Side-chain substitutions in a minibinder against a primase-associated domain

The target was a DNA primase/nucleoside triphosphatase C-terminal domain-containing protein from Frigoriglobus tundricola, possibly represented here by a single domain. Its site was a largely helical surface, with a hydrophobic stretch flanked by acidic residues and, nearby, a polar helix end leading into a loop. All structures and binding effects described here were computed rather than measured, and may be mistaken.

The target sequence was: MVGAEEIVNEFTRLSSPLAGFIEDCCEVGPDKEQAADDLFRGWANWCQQNGHEVGSRTSFGTKLRAAVVGLGRVRVRDGDKLVWSYRGLRLTGEAANSVNVIG

The starting design, a minibinder of 85 residues, was: SFAEVMRRHNFGAKLRARLAEVAELALEHGLYETAAQAYDQMAELYDRIVEVLIRRGKLTPEDIEEGREMIREFRERAAEARRRQ

The predicted pose of the binder on its target:
Amino acid sequence: MVGAEEIVNEFTRLSSPLAGFIEDCCEVGPDKEQAADDLFRGWANWCQQNGHEVGSRTSFGTKLRAAVVGLGRVRVRDGDKLVWSYRGLRLTGEAANSVNVIG
Amino acid sequence: SFAEVMRRHNFGAKLRARLAEVAELALEHGLYETAAQAYDQMAELYDRIVEVLIRRGKLTPEDIEEGREMIREFRERAAEARRRQ
């Protein structure tokens, strides 16, 4: 059953500044990838919707690494160029699509 | 109502649900400071949401008072949990 240490650890995870974004917008897993620019845009959109300050890319990256176990950064080919991507999570559903919603 | 506005805008619904669950589990296990901190976190989340919705003109004066009353309730639950600590 759930013990005291596990309850405290879960609260600690939910206290992270990024917890809401990850819970609402992301799927975490070692086989997931997301272009860094797109992830930051998803974060910015979530922040606007939820009254959060976006902060800098550097701060976001630092907090993301703290929040996602095993987070890595890789360069992934996108056409003729390489782009930085995070390995360890991806945007899902509405968050992945909503940045380009046609009204 | 404030509740209707919250549903329409879906502000942090999953996080709010998870925090409520953790607060309940913490109380059941006698972890009163953890429960209090979870309730305080909920109050802070609602306070931020109310502020955003006010700036966007989405709340009537009645809705604002309802939201503030919810914030006060979470703060009182935190205080009550700490008194049991």

In the starting model, the binder's second and third helices lay against target Ile7, Phe11 and Leu14, while a binder loop and the third helix reached toward target Gln49, Gly51 and His52. Each variant was made from the best design so far, termed the incumbent, and compared with it. Substitutions always refer to the binder.

Consider first Arg48→Lys, in the third helix, which was predicted to leave binding about the same. The arginine had rested against target Gly51 and His52, whereas the lysine reached only Gly51. A long, flexible, positively charged side chain apparently sufficed beside this loop, even without the histidine contact. The starting design remained the incumbent.

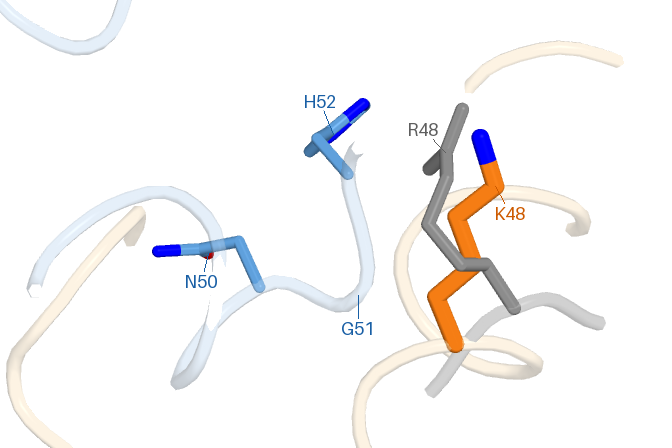
Arg48→Lys beside target Asn50, Gly51 and His52, with the old side chain in gray, the new one in orange and the target's residues in blue. The close-ups each come from a single predicted structure, whose polar contacts are dashed; some don't hold up in repeat predictions, and the text doesn't count them.

The Gly12→Lys variant was also expected to bind about as tightly as the incumbent. This loop glycine had only grazed target Asp24 and Asn50, and the lysine settled against target Trp46 and Asn50. However, binder Phe11 lost its contact with target Gln49, and binder Arg48 its contact with target Gly51. Gains and losses may have cancelled, and the lysine was not kept.

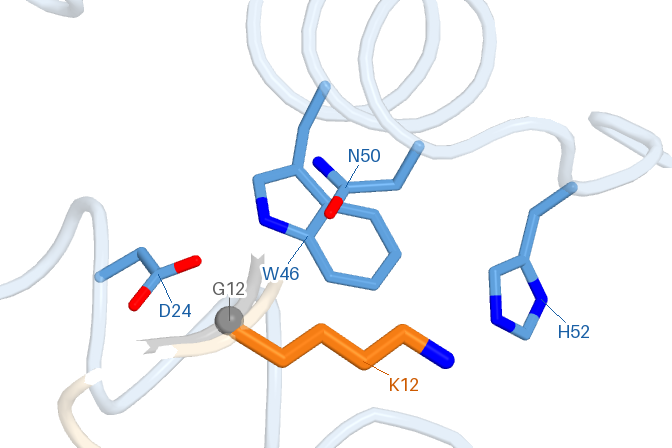
Gly12→Lys with target Asp24, Trp46, Asn50 and His52.

With Thr34→Asn, in the third helix, the binder was predicted to engage the target far less readily. The threonine had lain against target Phe11, but the variant could not be placed reliably on the target. Asparagine is more polar and lacks threonine's methyl group, which probably made it a poor partner for the aromatic ring. It was rejected.

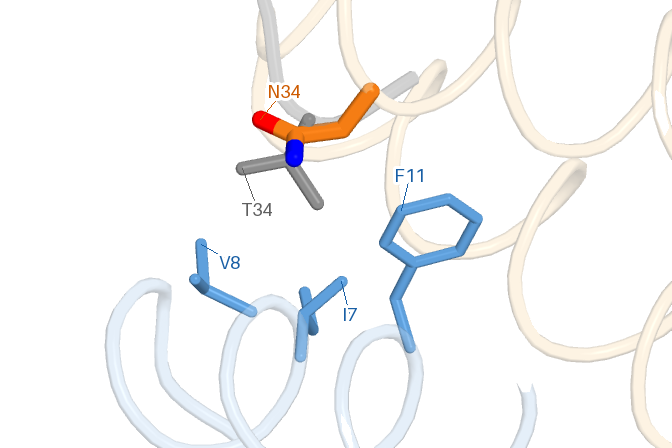
Thr34→Asn with target Ile7, Val8 and Phe11.

For Arg56→Thr, further along the same helix, the prediction was reduced binding. The arginine had brushed target Gln48 and Gln49, while the threonine made no persistent contact with the target. So light a contact explained the loss only in part, although threonine's shorter reach and lower helix propensity may both have contributed. Arginine was retained.

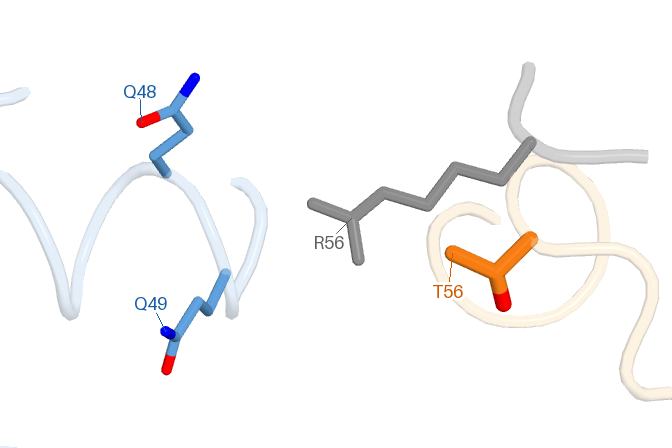
Arg56→Thr with target Gln48 and Gln49.

It appeared from the modelling that the Val22→His variant would bind much less strongly than the incumbent. In the second helix, the valine had fitted against target Glu10 and Phe11, and with histidine no dependable binding arrangement emerged. A larger, polar ring presumably did not suit a space filled by a compact hydrocarbon group, and valine stayed.

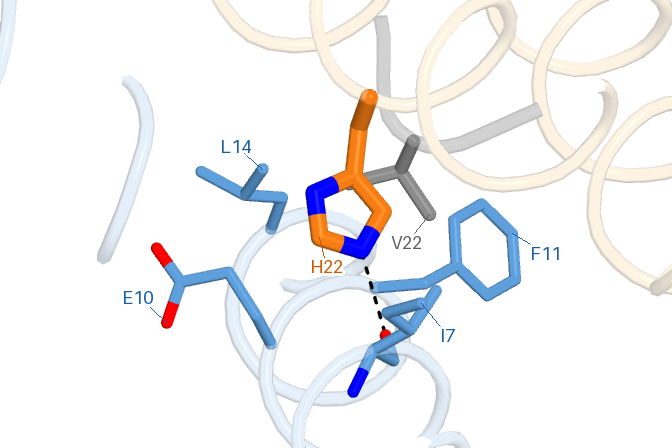
Val22→His with target Ile7, Glu10, Phe11 and Leu14.

Arg56→Val was predicted to worsen binding greatly. The arginine's glancing contact with target Gln48 and Gln49 gave way to a complex of uncertain geometry, and the variant was discarded. Valine and threonine are both short and branched close to the backbone, so their losses suggested a preference for a long, helix-favoring residue. The contacts did not explain why valine fared worse.

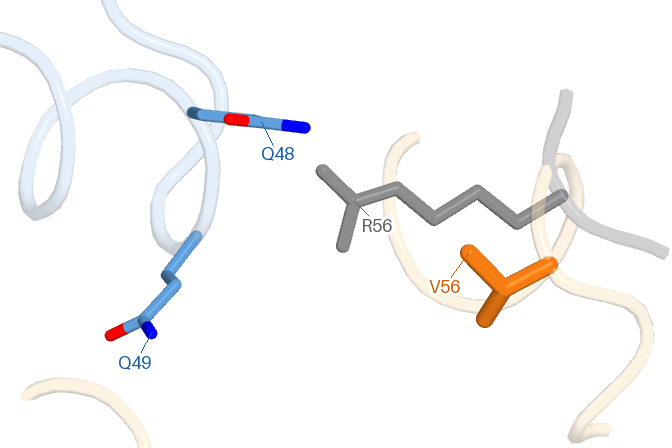
Arg56→Val with target Gln48 and Gln49.

The Leu19→Met variant, altered in the second helix, was computed to bind about as tightly as the incumbent. Methionine lay against target Phe11 and Leu14 just as leucine had, although binder Arg48 lost touch with target Gly51. This patch seemed to accept either hydrophobic side chain of about this size, and the incumbent was unchanged.

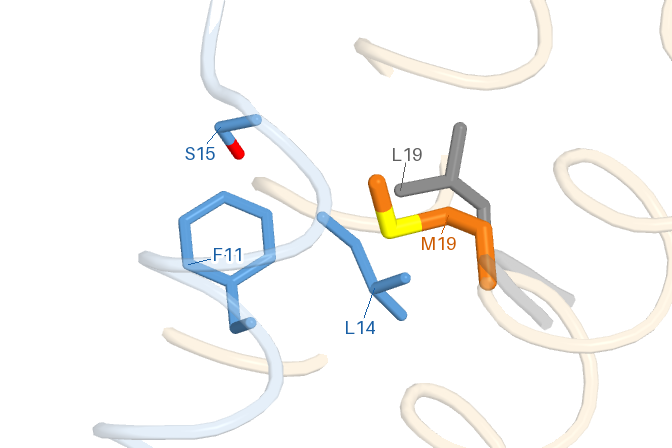
Leu19→Met with target Phe11, Leu14 and Ser15.

After Gln41→Leu, in the third helix, the binder was expected to bind far less readily. The glutamine had made only marginal contact with target Phe11, Leu14 and Ser15, and the leucine variant had no well-defined position on the target. Despite the hydrophobic neighbors, a polar amide may have been needed near the serine. The substitution was dropped.

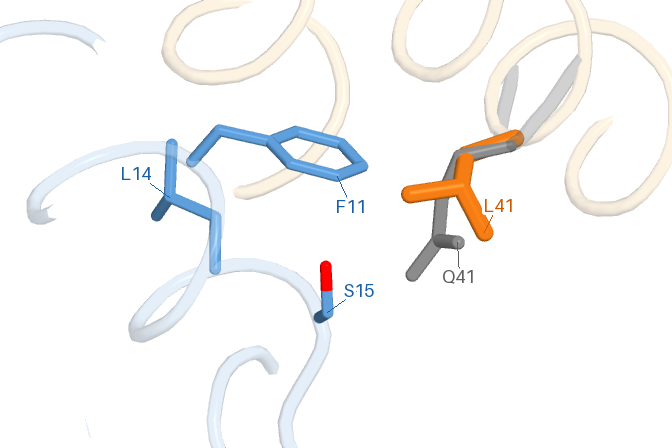
Gln41→Leu, laid onto the earlier design's pose, with target Phe11, Leu14 and Ser15.

The prediction for Gln41→Val was likewise a large reduction in binding. It too removed the glutamine that skirted target Phe11, Leu14 and Ser15, and left the binder's placement unresolved. Since nonpolar residues of different sizes both fared badly, loss of the amide or of its reach was a likelier cause than bulk alone. Glutamine was kept.

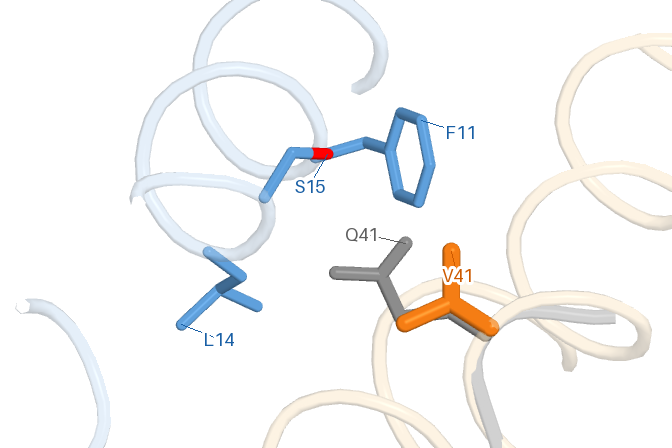
Gln41→Val, laid onto the earlier design's pose, with target Phe11, Leu14 and Ser15.

The Ala38→Trp variant seemed, in the calculations, to bind far less strongly than the incumbent. The alanine's methyl group had sat against target Phe11 from the third helix, and no credible complex was obtained with tryptophan. The indole probably could not fit where the helix approached the ring so closely, and it was not adopted.

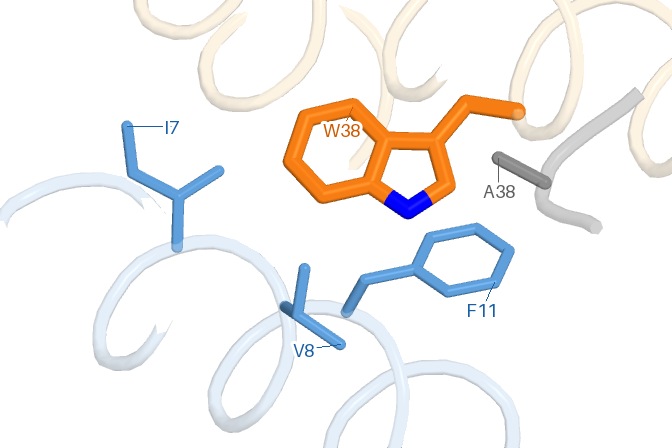
Ala38→Trp with target Ile7, Val8 and Phe11.

Consider next Arg18→Ala, in the second helix, which was predicted to improve binding greatly. The arginine had formed a salt bridge with target Glu10 and leaned on target Leu14, and alanine kept only the leucine contact. Elsewhere, binder Asn10 gained a hydrogen bond to target Asn50, and binder Phe11 gained contacts with target Cys25 and Asn45. Exposed salt bridges often contribute little, because both partners must give up water and mobility, and removing the long side chain may have let the binder seat better. This variant became the incumbent, and Ala18 was carried forward.

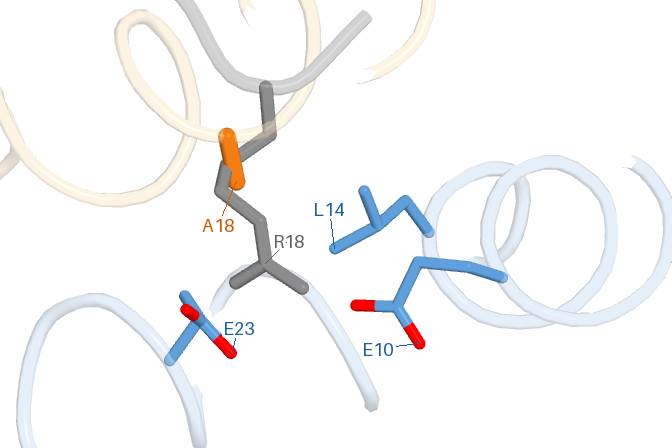
Arg18→Ala with target Glu10, Leu14 and Glu23.

The Ala38→Val variant of this new incumbent was expected to bind much less tightly. Where alanine had met target Phe11, valine left the binder without a trustworthy fit. Since even this modest enlargement fared badly, as tryptophan had, the position appeared to have room for little more than a methyl group. Alanine was retained.

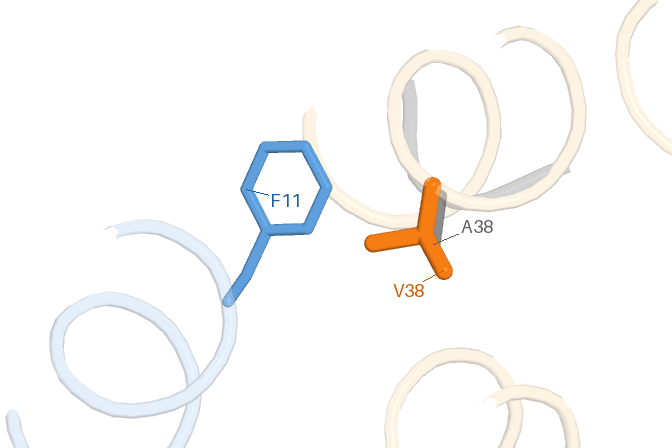
Ala38→Val, laid onto the earlier design's pose, with target Phe11.

With Phe11→Met in its loop, the binder was predicted to bind far less readily. Its phenylalanine had nestled among target Cys25, Asn45, Trp46, Gln49, Glu94, Ala95 and Ser98, with a backbone hydrogen bond to Gln49, whereas methionine merely skimmed Gln49 and Asn50. Hydrogen bonds from binder Asn10 to target Asn50, and from the backbone of binder Lys14 and Leu15 to target Asp24, also disappeared. New contacts from binder Gln41 to target Phe11 and from binder Arg56 to the backbone of target Gln48 did not compensate. The rigid ring had probably anchored the whole loop, and it was kept.

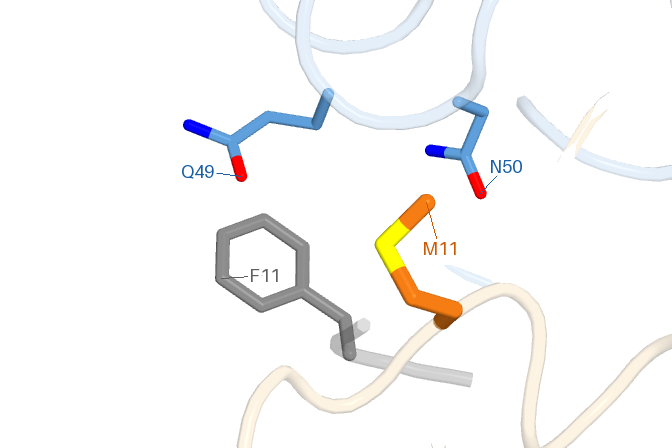
Phe11→Met with target Gln49 and Asn50, the old binder laid onto the new pose.

For Arg48→Tyr, the computed effect was a severe reduction in binding. In the incumbent, the arginine hydrogen-bonded to the backbone of target Gly51 and rested on His52, but the tyrosine variant could not be positioned with any certainty. Given the earlier tolerance of lysine, this target loop seemed to suit a flexible, basic side chain better than a stiff, neutral ring. The variant was set aside.

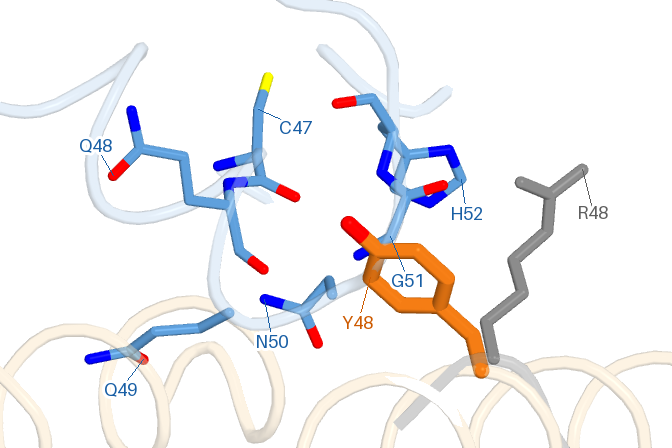
Arg48→Tyr, laid onto the earlier design's pose, with target Cys47 through His52.

It appeared that the Leu15→Tyr variant, changed in the second helix, would bind more strongly than the incumbent, according to the model. The leucine had contacted target Leu14 and Gly20, with its backbone hydrogen-bonded to target Asp24. Tyrosine preserved these interactions, reached target Trp46 and added a hydrogen bond to the backbone of target Leu14, while binder Leu45 came to rest on target Asn50. A ring tipped with a hydroxyl plausibly suited a hydrophobic surface with an available backbone group. This variant became the incumbent, carrying both Ala18 and Tyr15.

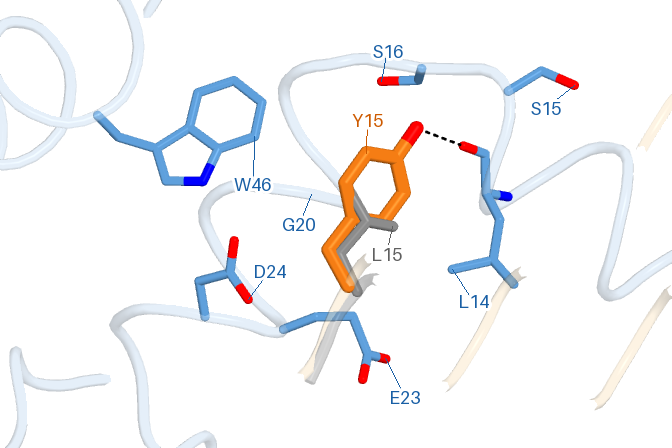
Leu15→Tyr with target Leu14, Ser15, Ser16, Gly20, Glu23, Asp24 and Trp46.

Tyr15→Arg, in turn, was predicted to worsen binding greatly. Arginine kept the hydrogen bond to the backbone of target Leu14, but gave up the tyrosine's packing against Leu14, Gly20 and Trp46 and the backbone bond to Asp24. It instead contacted target Asn50 and hydrogen-bonded to His52, and the binder shifted. Binder Phe11 moved toward target Gln48 and Gly51, losing Glu94 and its bond to Gln49; binder Gly12 formed a backbone bond with target Gln48; and binder Asn10 lost its bond to target Asn50. Hydrogen bonding apparently could not replace the hydrophobic packing that leucine and tyrosine both provided, so tyrosine stayed.

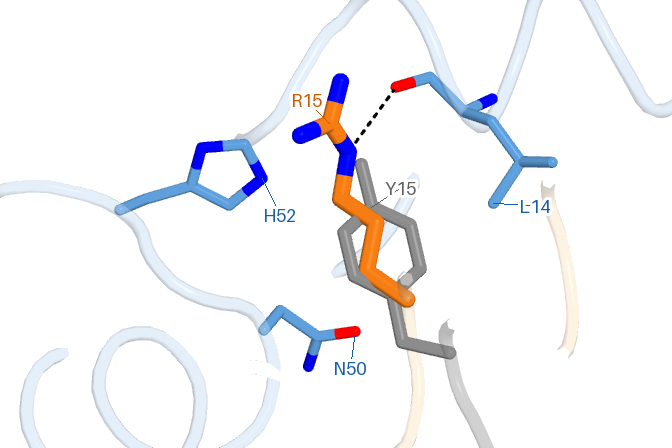
Tyr15→Arg with target Leu14, Asn50 and His52, the old binder laid onto the new pose.

The His29→Tyr variant, in the second helix, was expected to bind about as tightly as the incumbent. Both residues hydrogen-bonded to the backbone of target Val2 and lay against target Ile7, and tyrosine also packed against Val2. Either polar ring seemed adequate at this edge of the site, and histidine was retained.

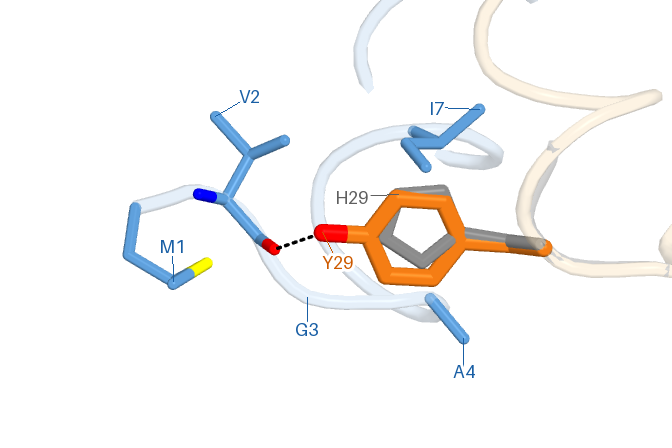
His29→Tyr with target Met1, Val2, Gly3, Ala4 and Ile7.

The best design overall therefore combined Arg18→Ala with Leu15→Tyr. It was predicted to bind far better than the starting design, and its interface was modelled with confidence.

Its sequence was: SFAEVMRRHNFGAKYRAALAEVAELALEHGLYETAAQAYDQMAELYDRIVEVLIRRGKLTPEDIEEGREMIREFRERAAEARRRQ

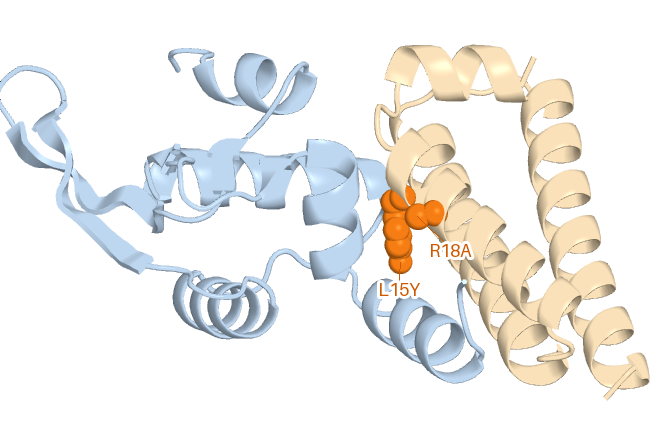
The final complex, with the target in pale blue, the binder in pale orange and the side chains that differ from the start as orange spheres.

Taken together, the predictions favored a close fit around target Phe11 and Leu14, supplied by binder Val22, Thr34 and Ala38, with leucine or methionine at position 19. They favored alanine over arginine at binder position 18, even at the cost of a salt bridge. Aromatic residues were preferred at two binder positions: Phe11, beside target Gln49 and Glu94, and Tyr15, which spanned target Leu14, Gly20 and Trp46 while hydrogen-bonding to the backbone. Around this core, they favored binder Gln41, which in the final model hydrogen-bonded to the backbone of target Ser15, a flexible basic residue at position 48, arginine at 56, and histidine or tyrosine at 29. They disfavored enlarging binder Ala38, adding polarity at 22 or 34, and placing aliphatic residues at 41, methionine at 11, arginine at 15, tyrosine at 48 or short branched residues at 56.